# Designing a nanobody against a transposase family protein from Anaerolineae

Target sequence: MGILIGQEAKPMITFENLSKRPSTFKSFTGVSVVAFEELLAQVTPLWVESERARLARPQRKRAIGGGRKPALALREQLLLTLVWLRLYLTTEALGDLFGIDKATVSRYTRRRLPVLRALARPP

Starting nanobody, numbered sequentially along the chain: QVQLQESGGGLVQPGGSLRLSCAASGSTSDILYMGWYRQPPGKQREWVATILDYDFTGYADSVKGRFAISRDNAKNTVYLQMNDLKPEDTAVYYCNARTGGRESWGQGTQVTVSS

In silico complex, binder last:
Amino acid sequence: MGILIGQEAKPMITFENLSKRPSTFKSFTGVSVVAFEELLAQVTPLWVESERARLARPQRKRAIGGGRKPALALREQLLLTLVWLRLYLTTEALGDLFGIDKATVSRYTRRRLPVLRALARPP
Amino acid sequence: QVQLQESGGGLVQPGGSLRLSCAASGSTSDILYMGWYRQPPGKQREWVATILDYDFTGYADSVKGRFAISRDNAKNTVYLQMNDLKPEDTAVYYCNARTGGRESWGQGTQVTVSS
Repeated sequence: MGILIGQEAKPMITFENLSKRPSTFKSFTGVSVVAFEELLAQVTPLWVESERARLARPQRKRAIGGGRKPALALREQLLLTLVWLRLYLTTEALGDLFGIDKATVSRYTRRRLPVLRALARPP
Repeated sequence: QVQLQESGGGLVQPGGSLRLSCAASGSTSDILYMGWYRQPPGKQREWVATILDYDFTGYADSVKGRFAISRDNAKNTVYLQMNDLKPEDTAVYYCNARTGGRESWGQGTQVTVSS
């Protein structure tokens, strides 16, 4: 069995692989895995409702085919947003680390941050 | 505080290789990640590569497959192996490190790729 490390098939950051390393998870995100899952449960209904409201606007222009499957699940979007806030990596770097393009990173951070900041407690 | 010292730059022909080194000193246990940026002549500084814990690595599209970032924790040193160099890779290369809310930068090392 080969180990896939390096330029050909590099490992990407996912909740699954990062959460197995609790100290690193906290270093990258600023929260424990347990706190992350509690936060995810709090933000998920708010993000779902925010997306429904955005798509329901009558003047909104849409791509052919309507709504699209997101490149990352909401759990991974929360993870990306917390890593961005903690580490201040560029959108290019985050995109490569999470396996999505930088425009998608910008969209996720823009759309997910406001609800997260409304729920976050100051340190 | 973290201090960074780069080395390994120079003049090389197209298709050649160089390895840049960035030695970190000071409060190195506080480092969250290290990486490389470059500033081509007359252009803005641009991201090249980043290495995090457990060797998560990221690369700019322009260098994928040609550059490899790595780390030697015993020496507190990060390397950028640059293969198949092109004239477009000509730039001052900067090492950086993130420690909480602060970034540290090296002085830069010149890489020149010319025929």

Nothing here comes from an experiment: all structures and effects on binding are a model's predictions.

## The binder's CDR2 loop

Trial 1. The binder's Tyr54 rests against target Arg21 and Thr24. What does Tyr54→Lys do?

Prediction: The variant ranks better and becomes the running best. Lys54 makes no lasting contact with the target, but its neighbour Asp55 gains a salt bridge to target Arg21. Removing the ring may free that arginine to pair with the acid.

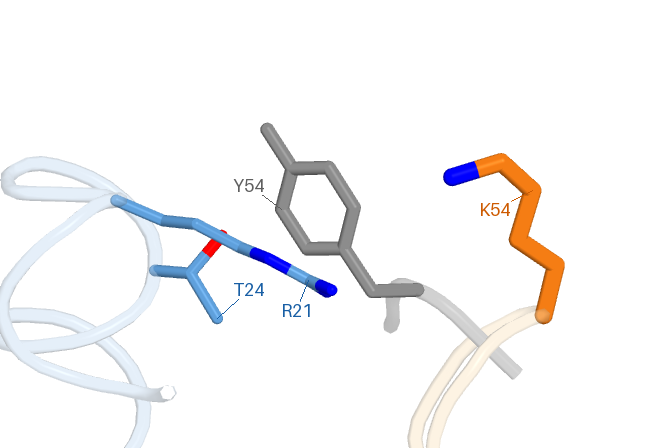
Tyr54→Lys near target Arg21 and Thr24, with the old side chain in gray, the new one in orange and target residues in blue. Here and below, any dashes link polar atoms that lie close in one sampled model; the text follows the consensus of the predictions, so the two can differ.

Trial 2. Binder Leu52 meets a hydrophobic patch formed by target Phe28, Leu87 and Leu97. How does Leu52→Val fare?

Prediction: It ranks about the same, so leucine stays. Valine still reaches target Phe28 and Leu97, though not Leu87. Elsewhere, the backbone of binder Thr57 gains a hydrogen bond to target Lys10, while binder Phe56 leaves target Phe28. These shifts may cancel out.

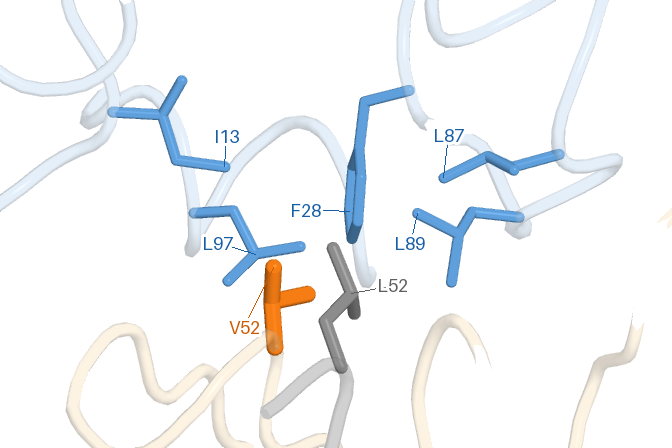
Leu52→Val among target Ile13, Phe28, Leu87, Leu89 and Leu97.

## Contacts across the three CDR loops

Trial 3. In CDR1, Tyr33 hydrogen-bonds to the backbone of target Leu87 and lies against Leu87 and Leu89. In CDR2, Leu52 meets the hydrophobic patch, Thr57 touches target Lys10, and Phe56 spans target Pro11, Ile13, Asn17, Leu18, Arg21 and Phe28. What follows from combining Tyr33→Phe, Leu52→Phe, Phe56→Tyr and Thr57→Glu?

Prediction: The combination ranks far worse and is dropped, and the model cannot place it reliably on the target. Losing the hydroxyl at binder position 33 or crowding position 52 could matter, but this trial cannot separate the replacements.

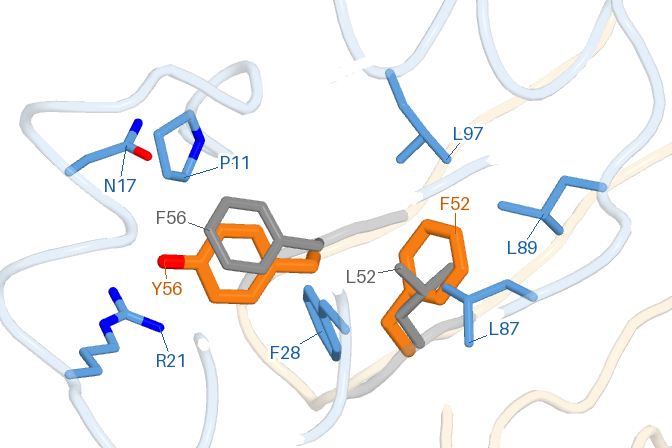
Phe56→Tyr and Leu52→Phe, overlaid on the earlier pose near target Asn17, Arg21, Phe28 and Leu97.

Trial 4. Arg98, in the binder's CDR3, lies against target Tyr88. What is the effect of Arg98→Lys?

Prediction: Binding is predicted to be much weaker, with no dependable pose, so arginine stays. Both side chains are positive, which suggests that shape matters: arginine's flat guanidinium group may suit the aromatic ring better than lysine's compact amine.

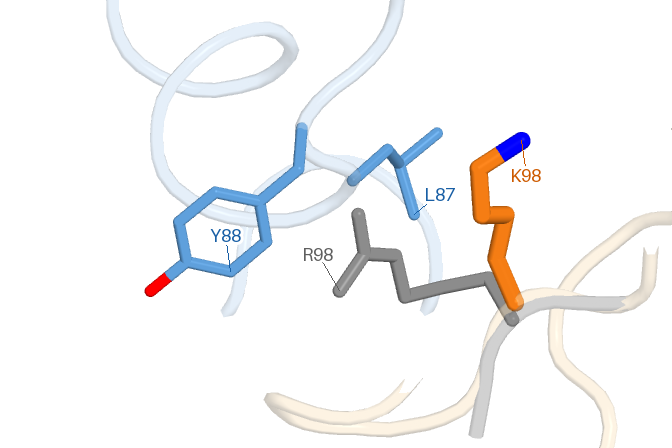
Arg98→Lys, overlaid on the earlier pose beside target Leu87 and Tyr88.

Trial 5. Binder Tyr33 contacts target Leu87 and Leu89, and binder Phe56 covers the surface around target Ile13 and Phe28. Binder Asp53 only grazes target Arg21, Thr24 and Phe28, as binder Gly100 does target Tyr88. How do Tyr33→His, Asp53→Gly, Phe56→Tyr and Gly100→Glu perform together?

Prediction: The variant outperforms the running best in silico, and all four replacements carry forward. His33 preserves the backbone hydrogen bond and both leucine contacts, while Gly53 just brushes target Phe28. Tyr56 sits against target Ile13, Leu18, Arg21 and Phe28 and hydrogen-bonds to Asn17. Glu100 forms a salt bridge with target Arg86 and leans on Tyr88. The new polar contacts may help, but no single replacement can take the credit.

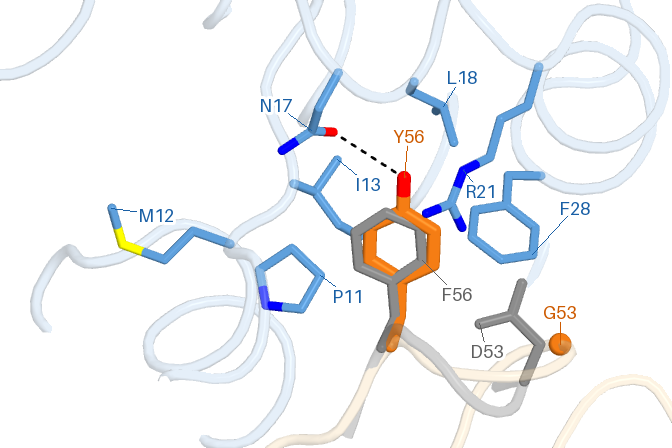
Phe56→Tyr and Asp53→Gly near target Ile13, Asn17, Leu18, Arg21 and Phe28.

Trial 6. Gly101, in CDR3, makes only glancing contact with target Tyr88. What happens with Gly101→Asn?

Prediction: The ranking hardly moves, and glycine is kept. Asn101 finds no stable partner on the target, so this position probably lies at the edge of the interface.

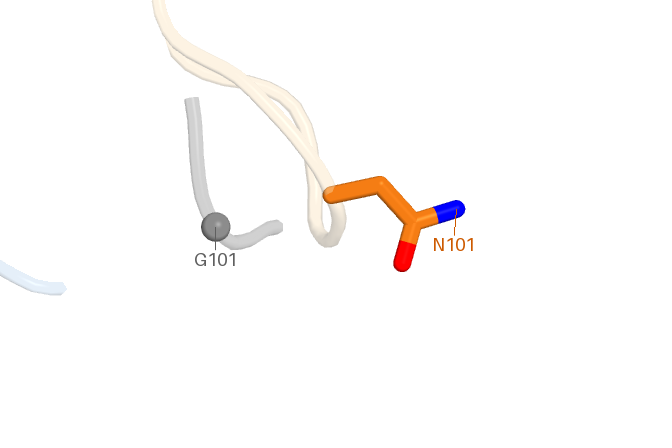
Gly101→Asn, with no target residue close enough to be drawn.

## CDR2 and the surface around target Phe28

Trial 7. Binder Leu52 now contacts target Phe28, Leu87, Leu89 and Leu97. Three of its neighbours touch only lightly: Thr50 at target Leu89 and Ala93, Gly53 at target Phe28, and Gly58 at target Asp96 and Leu97. What comes of Thr50→Tyr, Leu52→Arg, Gly53→Val and Gly58→Ser?

Prediction: By the model, this variant is far less likely to bind, and it is set aside. No trustworthy complex emerges. Pushing a charged arginine into the hydrophobic patch is a plausible cause, although all four replacements add bulk.

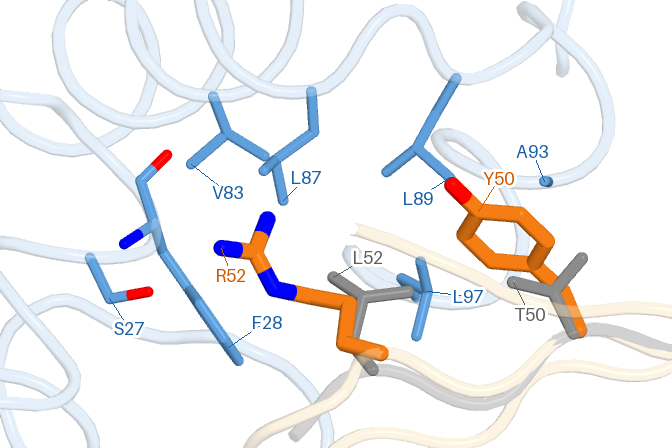
Leu52→Arg and Thr50→Tyr, overlaid on the earlier pose near target Phe28, Leu87, Leu89, Ala93 and Leu97.

Trial 8. Binder Asp55 forms a salt bridge with target Arg21. How does Asp55→Met compare?

Prediction: The two rank about equally, and aspartate remains. Met55 rests against target Arg21, and framework Trp47 gains contact with target Asp96. Meanwhile, binder Tyr56 loses its links to target Asn17 and Arg21, and binder Glu100 its bridge to target Arg86. New packing may offset those losses.

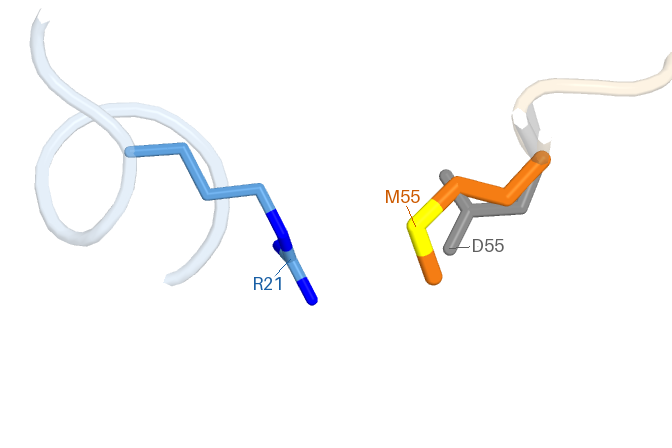
Asp55→Met beside target Arg21.

Trial 9. Binder Tyr56 nestles among target Ile13, Leu18, Arg21 and Phe28, with a hydrogen bond to Asn17. What does Tyr56→Arg do?

Prediction: It underperforms by a wide margin in silico and cannot be positioned with confidence, so tyrosine stays. Arginine would probably put a positive charge among nonpolar side chains and close to target Arg21.

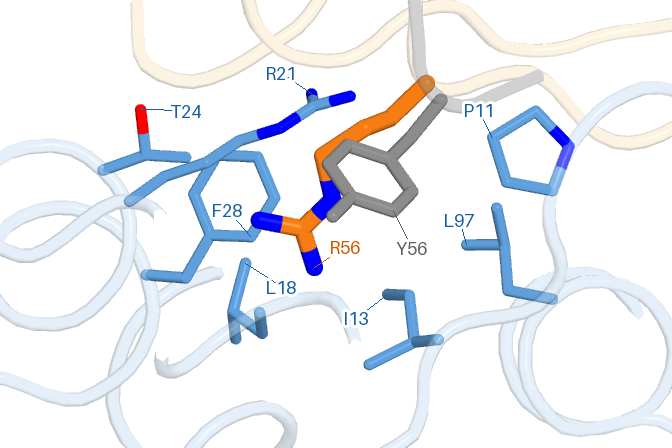
Tyr56→Arg, overlaid on the earlier pose near target Ile13, Leu18, Arg21 and Phe28.

Trial 10. Binder Tyr59 hydrogen-bonds through its backbone to target Asp96. Where does Tyr59→Lys rank?

Prediction: It comes out roughly level with the running best and is not adopted. Lys59 makes the same bond, which likely explains the tolerance, since a backbone contact depends little on the side chain.

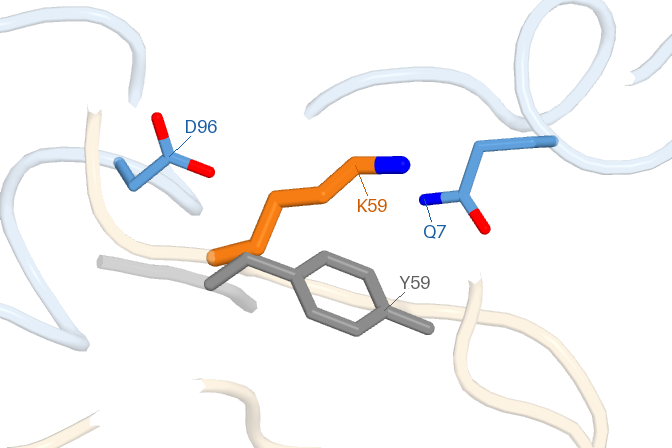
Tyr59→Lys near target Gln7 and Asp96.

## The patch at target Leu87 and Leu89

Trial 11. Binder Leu52 sits against target Phe28, Leu87, Leu89 and Leu97. What is the effect of Leu52→Phe alone?

Prediction: The variant is predicted to bind far more weakly and is discarded. Phe52 touches the same four residues. Binder Tyr56 loses its hydrogen bond to target Asn17, and framework Asp61 is no longer near the like charge of target Asp96. These contacts do not explain so large a drop, though the larger ring may strain the fit.

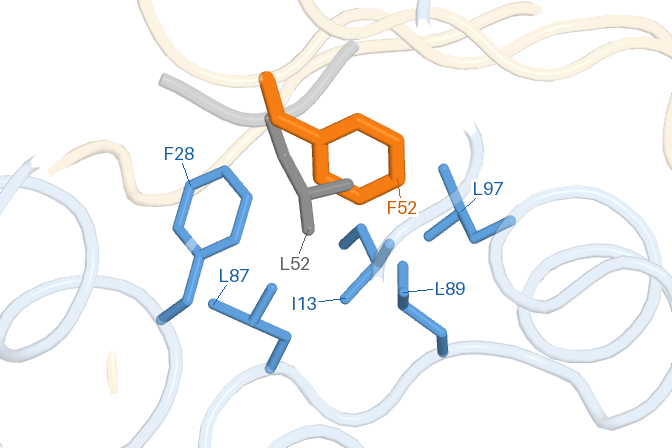
Leu52→Phe among target Ile13, Phe28, Leu87, Leu89 and Leu97.

Trial 12. Binder His33 lies against target Leu87 and Leu89 and hydrogen-bonds to the Leu87 backbone. How does His33→Met fare?

Prediction: It ranks far worse, leaving the binding mode uncertain, and histidine is retained. Tyrosine and histidine both offer a ring bearing a hydrogen-bond donor. Methionine has neither feature, which probably accounts for the result.

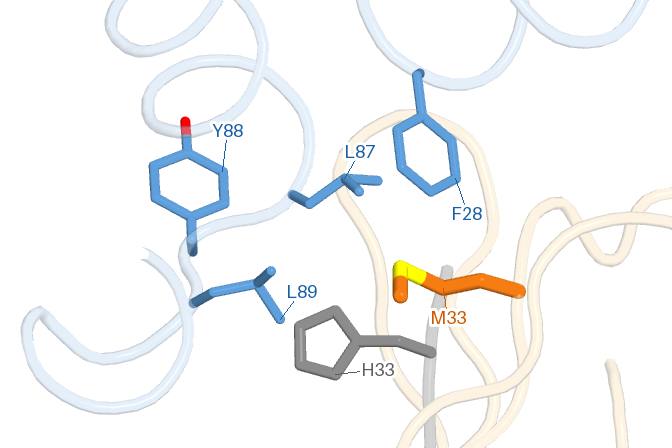
His33→Met near target Phe28, Leu87, Tyr88 and Leu89.

Trial 13. Binder Leu52 still contacts target Phe28, Leu87, Leu89 and Leu97. What does Leu52→Val do with the replacements of trial 5 in place?

Prediction: This design is predicted to bind more tightly and becomes the running best. Val52 touches only target Phe28 and Leu89, and binder Glu100 loses its bridge to target Arg86, so the contacts offer no clear explanation. Because the same replacement is neutral in trial 2, the benefit of a smaller side chain seems to depend on its surroundings.

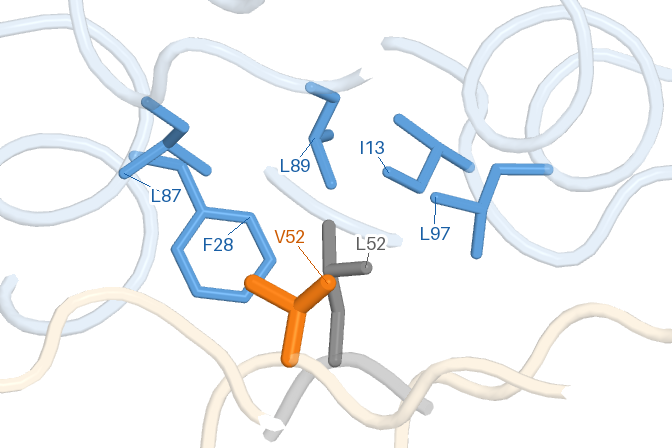
Leu52→Val beside target Ile13, Phe28, Leu87, Leu89 and Leu97.

## The flanks at target Tyr88 and Ile13

Trial 14. Leu32, in CDR1, touches target Leu87 and Tyr88, and binder Glu100 also meets Tyr88. Binder Tyr56 covers target Met12, Ile13, Leu18, Arg21 and Phe28, while binder Tyr59 keeps its backbone bond to target Asp96. What results from Leu32→Phe, Tyr56→His, Tyr59→Phe and Glu100→Arg?

Prediction: The set greatly underperforms in silico, gives no reliable pose and is dropped. Histidine may cover the nonpolar surface poorly, or Arg100 may repel target Arg86, but neither effect is isolated.

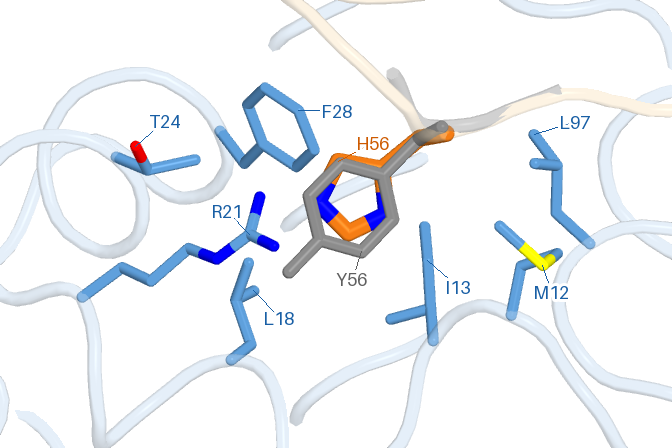
Tyr56→His, overlaid on the earlier pose near target Met12, Ile13, Leu18, Arg21 and Phe28.

Trial 15. Binder Leu32, Arg98 and Glu100 all contact target Tyr88, with Leu32 also reaching target Leu87. Binder Thr50 skims target Leu89 and Ala93. How do Leu32→Phe, Thr50→Ile, Arg98→His and Glu100→Asp perform together?

Prediction: They rank worse, and the running best stands. Phe32 touches target Arg86, Leu87 and Tyr88, Ile50 meets target Ala93, and Asp100 hydrogen-bonds to target Tyr88. However, His98 scarcely reaches that tyrosine, and binder Val52 loses target Leu89. Losing Arg98 is a plausible cause given trial 4, though the other replacements may contribute.

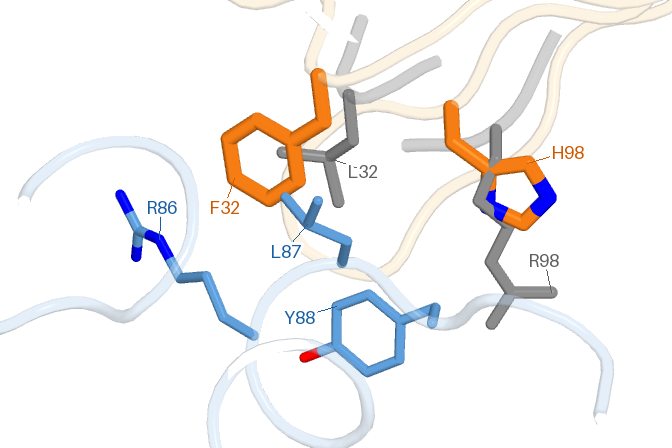
Leu32→Phe and Arg98→His beside target Arg86, Leu87 and Tyr88.

Trial 16. Binder Tyr56 lies against target Met12, Ile13, Leu18, Arg21 and Phe28. What does Tyr56→Arg do now that the binder carries Val52?

Prediction: The model again finds binding far less likely and settles on no convincing pose, so tyrosine stays. As in trial 9, this largely nonpolar site appears to favor a ring over a positive charge.

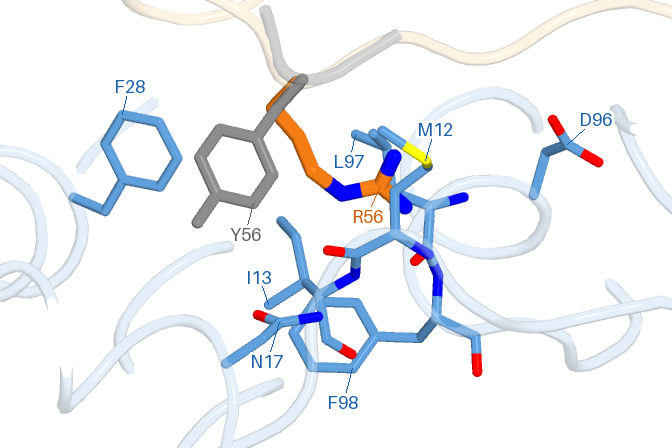
Tyr56→Arg, overlaid on the earlier pose near target Met12, Ile13, Asn17 and Phe28.

## The whole interface

The best design overall comes from trial 13 and ranks far better than the start. It carries Tyr33→His, Leu52→Val, Asp53→Gly, Tyr54→Lys, Phe56→Tyr and Gly100→Glu.

Final sequence: QVQLQESGGGLVQPGGSLRLSCAASGSTSDILHMGWYRQPPGKQREWVATIVGKDYTGYADSVKGRFAISRDNAKNTVYLQMNDLKPEDTAVYYCNARTEGRESWGQGTQVTVSS

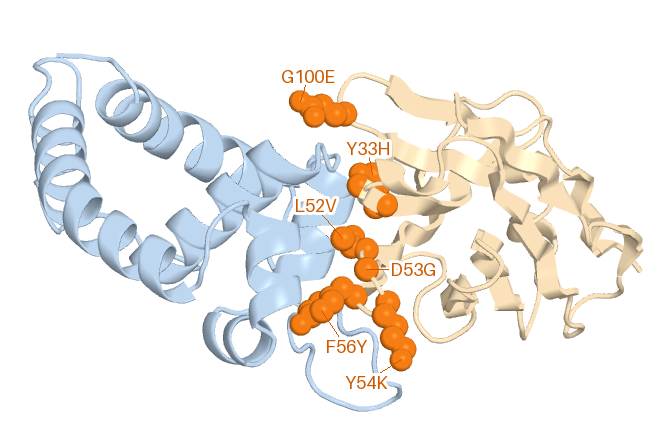
The final complex, with the target in pale blue, the binder in pale orange and side chains that differ from the start as orange spheres.

The predictions favor an interface built on binder positions 33, 52, 56 and 98. Position 33 suits a ring that can hydrogen-bond to the backbone of target Leu87. Position 52 suits a modest aliphatic side chain against target Phe28 and Leu89, with valine preferred in the final setting. Position 56 calls for tyrosine or phenylalanine across target Ile13, Leu18 and Phe28, and position 98 for arginine against target Tyr88.

Around this core, the modelled complex keeps binder Leu32 on target Leu87 and Tyr88, framework Trp47 on target Glu92 and Ala93, and framework Lys64 paired with target Asp96. Binder position 54 does better with lysine than tyrosine, while positions 55, 59 and 101 tolerate the replacements tried singly there. The predictions argue against methionine at 33, a bulky ring at 52, arginine at 56 and even the conservative change to lysine at 98.